The target is a transthyretin/hydroxyisourate hydrolase domain-containing protein from Alphaproteobacteria: MTLKFTTHILNGTDGTHASGVGIELRNQAGGEPLFVGETDAGGRLQCEIASERVAADGRLELIISNGGFWLGREIPRSAPQVVEEMAIRMRIPERQGHYHAPVMLSPNSFSCWWSA

The starting binder is a nanobody: QVQLAESGGGLVQAGGSLRLSCAASGRTDSILLMGWFRQAPGKERDFVAGIILFNGRTYYADSVKGRFTITRDNYKNTLYLQMDSLKPEDTAVYYCKGVERIDGSNDQEDVWGQGTLVTVSS

The site runs across the target's strands and the loop from G31 to P33. It is rich in acids, including E24, E32, E38, D40 and E85, with greasy footholds at F35, V36 and L45. Residues are numbered sequentially along each chain, not by an antibody scheme. All structures and binding effects here are computed, and none has been tested experimentally. Each step is compared with the baseline, the best design so far.

We begin with F54M, Y59K and R101L. In the binder's CDR2, F54 rests on target G22, V36 and S65, while Y59 hydrogen-bonds to E24 and lies against R26 and P33. In CDR3, R101 forms a salt bridge with target E38. Together, the changes sharply loosen predicted binding. No reliable pose emerges, perhaps because too many anchors go at once.

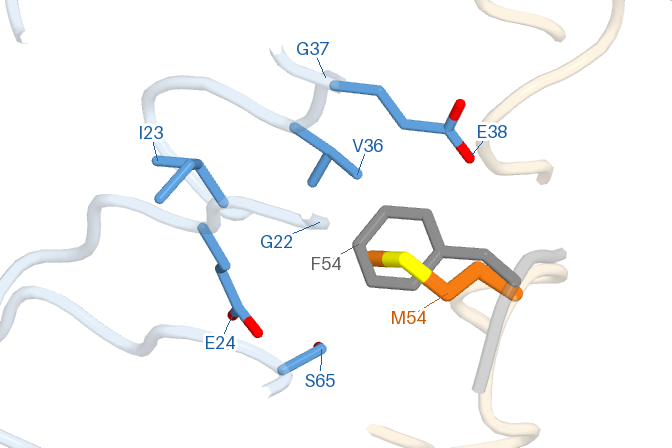
F54M near target G22, V36 and S65, with the old side chain in gray, the new one in orange and target residues in blue. These views use one predicted model apiece and draw its polar contacts as dashes; the text counts only contacts that most of the models share.

Next come F54Y and N106D. The binder's N106, in CDR3, touches target L45 and Q46 and hydrogen-bonds to the Q46 backbone. The computed verdict is unfavorable. Y54 only grazes the patch that phenylalanine covered, while D106 keeps a backbone bond to Q46 and reaches C47. Its negative charge may sit poorly near target D40.

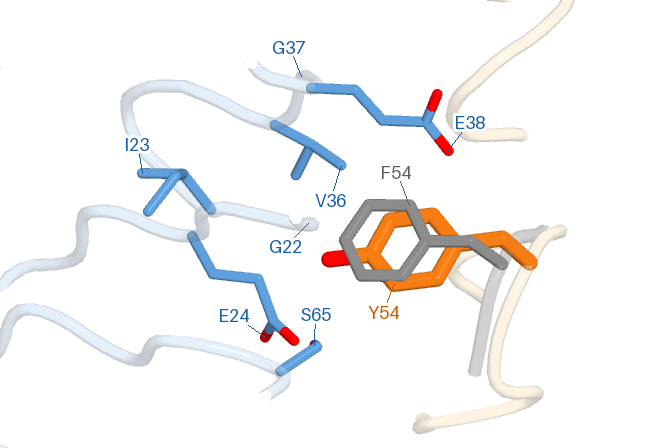
F54Y beside target G22, E24, V36 and S65.

F54S and N106S shrink the same two residues, joined by Q108V. The binder's Q108, also in CDR3, leans on target F35 and hydrogen-bonds to the V36 backbone. Predicted affinity goes down. S54 has no lasting contact, S106 keeps only L45, and V108 brushes the strand. The combined loss of contact may be responsible.

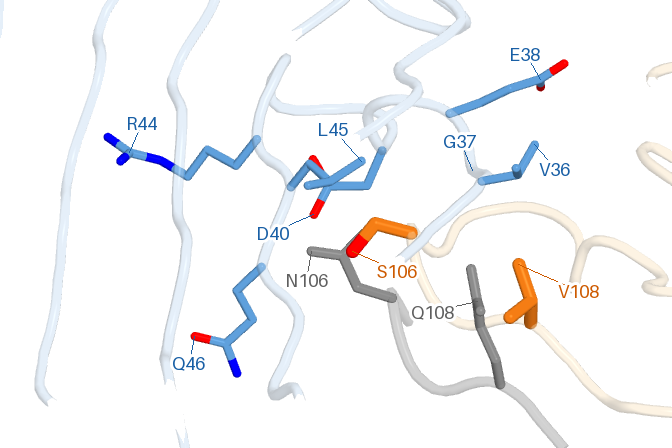
N106S and Q108V along target V36, G37, L45 and Q46.

Y59H and Q108E alter the binder's contacts with target E24, R26 and P33 and with F35 and V36, respectively. The modeled outcome is a large loss. H59 keeps tyrosine's partners, and E108 stays on F35 without the backbone bond, while binder N55 loses its bond to E24. Extra negative charge against an acidic surface is a plausible culprit.

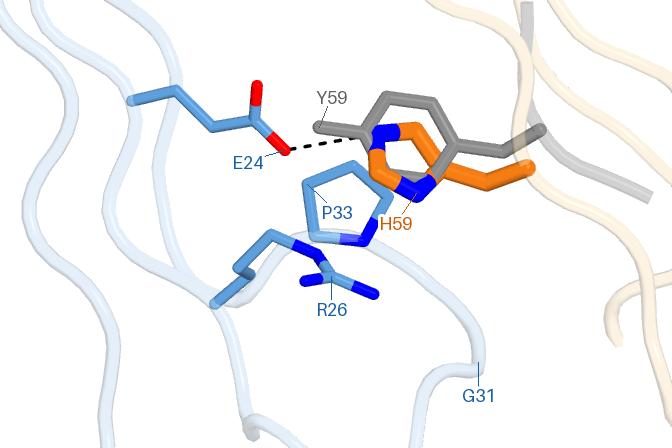
Y59H among target E24, R26 and P33.

The next step combines F54D, R101M and N106D, at the binder's contacts with target V36, E38 and Q46. This variant is expected to associate far less readily. It docks differently, with D54 grazing target S111, M101 against W113 and D106 in a salt bridge with R44. Adding acids while removing an arginine probably makes the original site inhospitable.

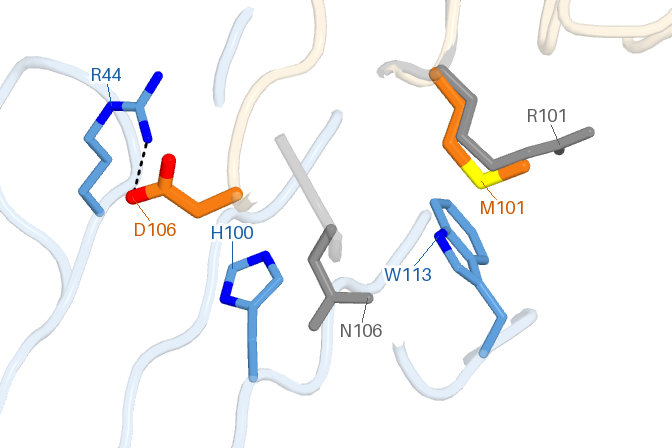
N106D and R101M with target R44, H100 and W113, the old binder overlaid on the new pose.

F54I, N106T and Q108T put beta-branched residues where the binder meets target V36, Q46 and F35. The set is a major setback for predicted binding. The model finds no dependable pose, so contacts cannot tell us why.

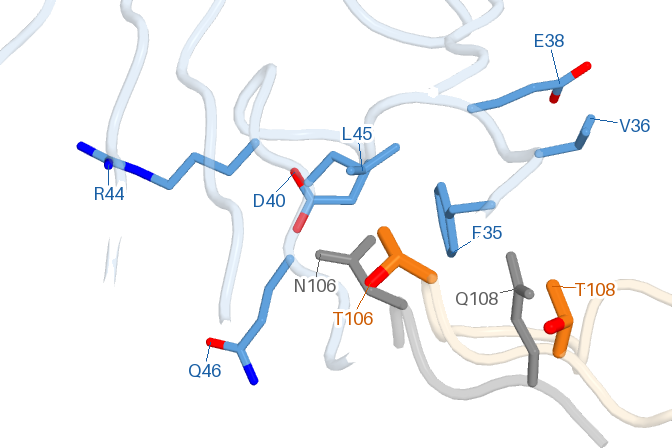
N106T and Q108T near target F35, V36, L45 and Q46.

N55H and R57K are neighbors in CDR2. The binder's N55 hydrogen-bonds to target E24, and R57 forms salt bridges with E24 and E85. The pair greatly weakens modeled binding, leaving the pose uncertain. Lysine keeps the charge, but may not span both acids as arginine's broad tip does.

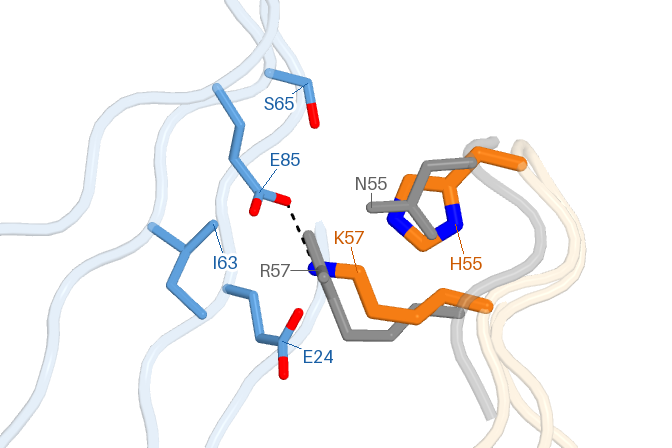
R57K and N55H beside target E24, S65 and E85.

Now N106D, at the Q46 contact, joins L32F and I52T. The binder's L32, in CDR1, lies over target G37 and E38, and I52, in CDR2, touches E24 and V36. The predicted verdict is strongly unfavorable, with no trustworthy pose. Extra bulk at 32, polarity at 52 or charge at 106 could each contribute.

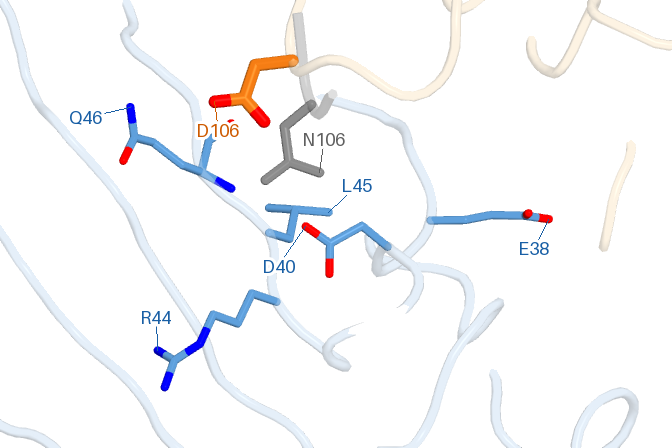
N106D near target D40, R44, L45 and Q46.

F54S and N106S return at the V36 and Q46 contacts, this time with G104D, at a CDR3 glycine that has no regular target partner. Predicted affinity falls. S54 again sits free, S106 bonds to the Q46 backbone, and D104 skims target D40, where like charges may repel.

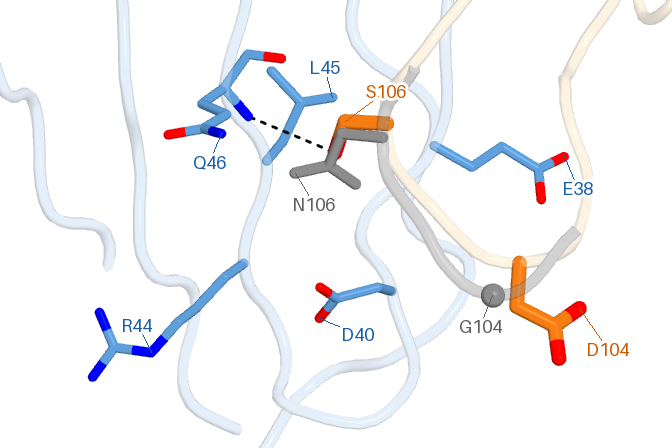
N106S and G104D near target D40, L45 and Q46.

I52V trims the binder residue touching target E24 and V36, and Q108V replaces the glutamine on F35 and V36. The computed outcome is a gain. V52 keeps its partners, and V108 touches the strand lightly. Binder L33 now reaches V36, and N106 swaps its Q46 bond for one to D40. Smaller side chains may let the loops settle better. Both changes enter the baseline.

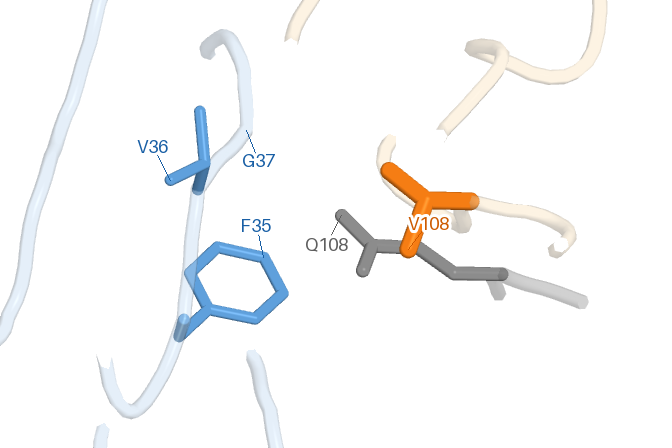
Q108V against target F35, V36 and G37.

On this baseline we try L33Y, F54G and N106S. The binder's L33, in CDR1, touches target P33 and V36, F54 covers G22, E24, V36 and S65, and N106 engages D40, R44 and L45. The variant is predicted to associate more readily. Y33 extends its reach to target E32, G54 gives up contact, and S106 touches L45 and restores the Q46 backbone bond. Tyrosine's broad ring may supply useful surface while glycine eases the CDR2 turn. All three carry forward.

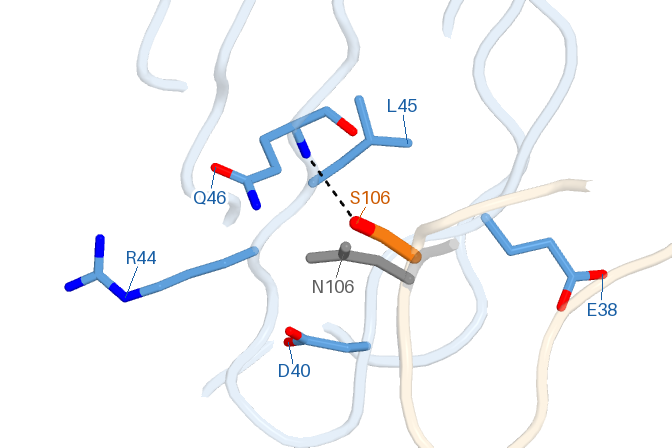
N106S near target D40, R44, L45 and Q46.

Then come N55P and E100I. The binder's N55 now hydrogen-bonds to target E24 and S65, while E100, in CDR3, has no consistent partner. The pair improves predicted binding. P55 only brushes E24, S65 and E85, and I100 stays clear, so new contacts don't explain it. Proline may stiffen the loop, and dropping an acid may reduce repulsion. Both join the baseline.

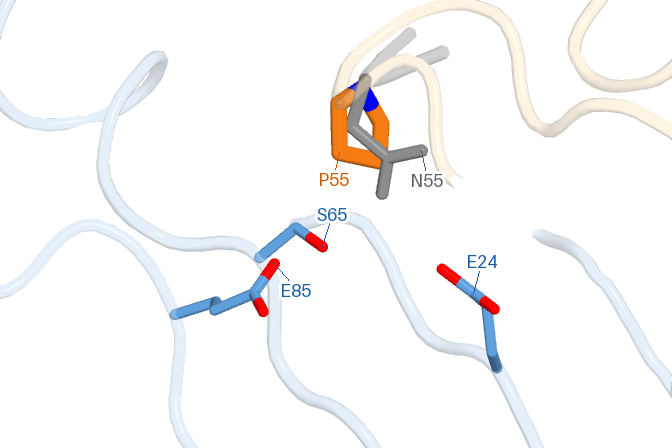
N55P beside target E24, S65 and E85.

L32Y and Y33A shift bulk within CDR1, where binder L32 covers target G37 and E38, and Y33 spans E32, P33 and V36. They drastically loosen modeled binding, and no convincing pose remains. Alanine probably leaves a gap, and a ring at 32 may fit poorly.

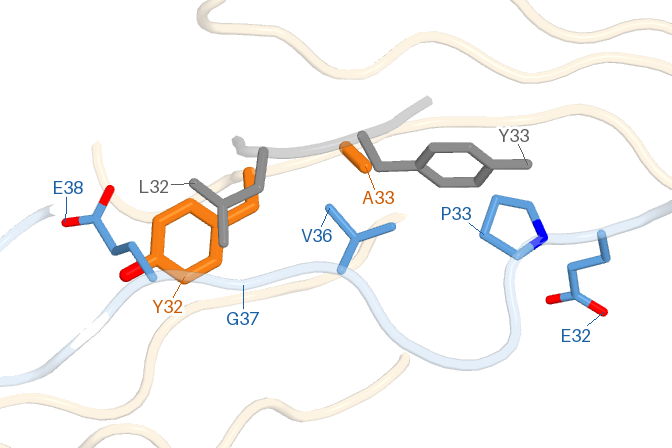
L32Y and Y33A near target E32, P33, V36, G37 and E38.

L32F and S106M enlarge the binder residues facing target G37 and E38 and target L45 and Q46. The computed verdict is heavily unfavorable. F32 keeps leucine's partners, while M106 touches R44, L45 and Q46 but loses the backbone bond. That loss or crowding could be the cause.

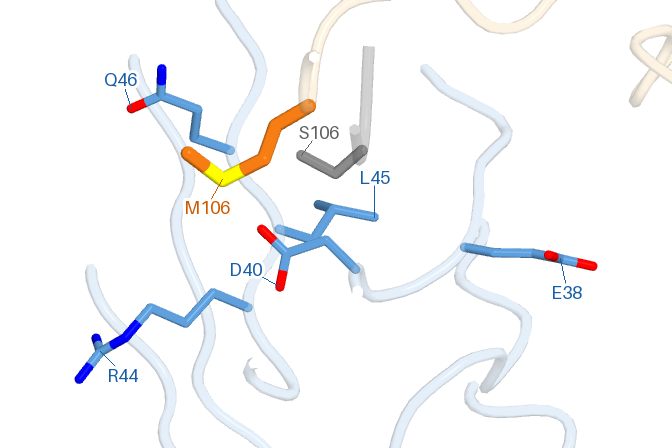
S106M along target R44, L45 and Q46.

Y33L restores the binder's original leucine over target P33 and V36, paired with R57T. Besides bridging target E24 and E85, binder R57 now touches I63 and hydrogen-bonds to S65. Predicted affinity drops steeply, with no settled pose. Earlier baselines docked with leucine, which casts suspicion on the short, uncharged threonine.

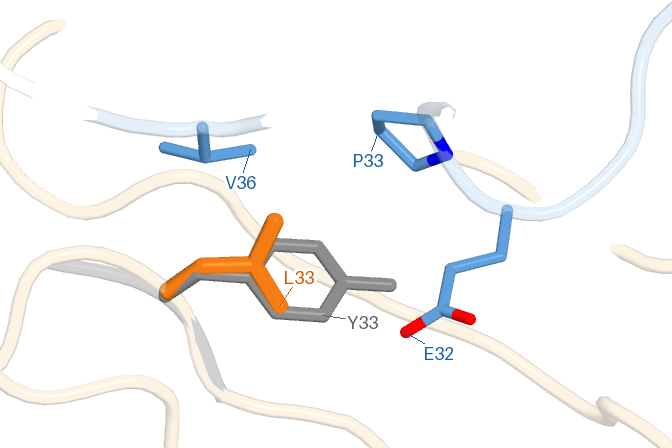
Y33L near target E32, P33 and V36, with the variant overlaid on the earlier design's pose.

P55E replaces the binder proline skimming target E24, S65 and E85, and S106G strips the serine at L45 and Q46. The modeled outcome is a large loss, without a credible pose. Glutamate would face two acids, and glycine may leave CDR3 too floppy.

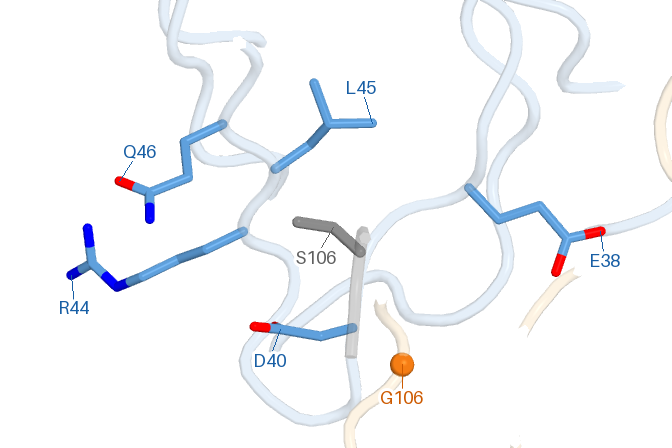
S106G near target L45 and Q46, with the variant overlaid on the earlier design's pose.

The best design carries L33Y, I52V, F54G, N55P, E100I, N106S and Q108V. It has a confidently modeled interface and is predicted to bind far better than the start: QVQLAESGGGLVQAGGSLRLSCAASGRTDSILYMGWFRQAPGKERDFVAGIVLGPGRTYYADSVKGRFTITRDNYKNTLYLQMDSLKPEDTAVYYCKGVIRIDGSSDVEDVWGQGTLVTVSS

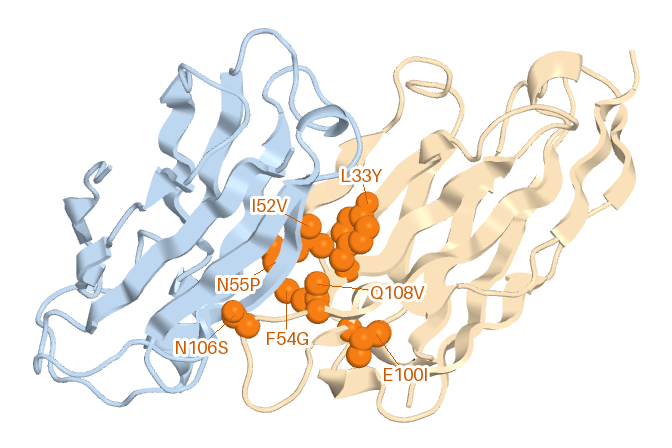
The final complex, with the target in pale blue, the binder in pale orange and the changed side chains as orange spheres.

What does this target want? Changes always came in groups, so individual preferences are inferences. The predictions favor positive side chains opposite its acids: binder R57 at E24 and E85, K97 at E32 and R101 at E38. They favor aromatics around the target's G31 to P33 loop, supplied by Y33, Y59 and the framework's F37 and F47, though those last two and K97 were never varied.

Along the strands, the predictions favor modest side chains: binder L32 over G37 and E38, V52 on V36, V108 on F35 and a small, polar S106 by the Q46 backbone. Glycine and proline suit the turn at 54 and 55, even with little contact. Avoid rings at 32, replacing R57 or R101, and above all added acids, since every variant that introduced one is predicted to bind worse.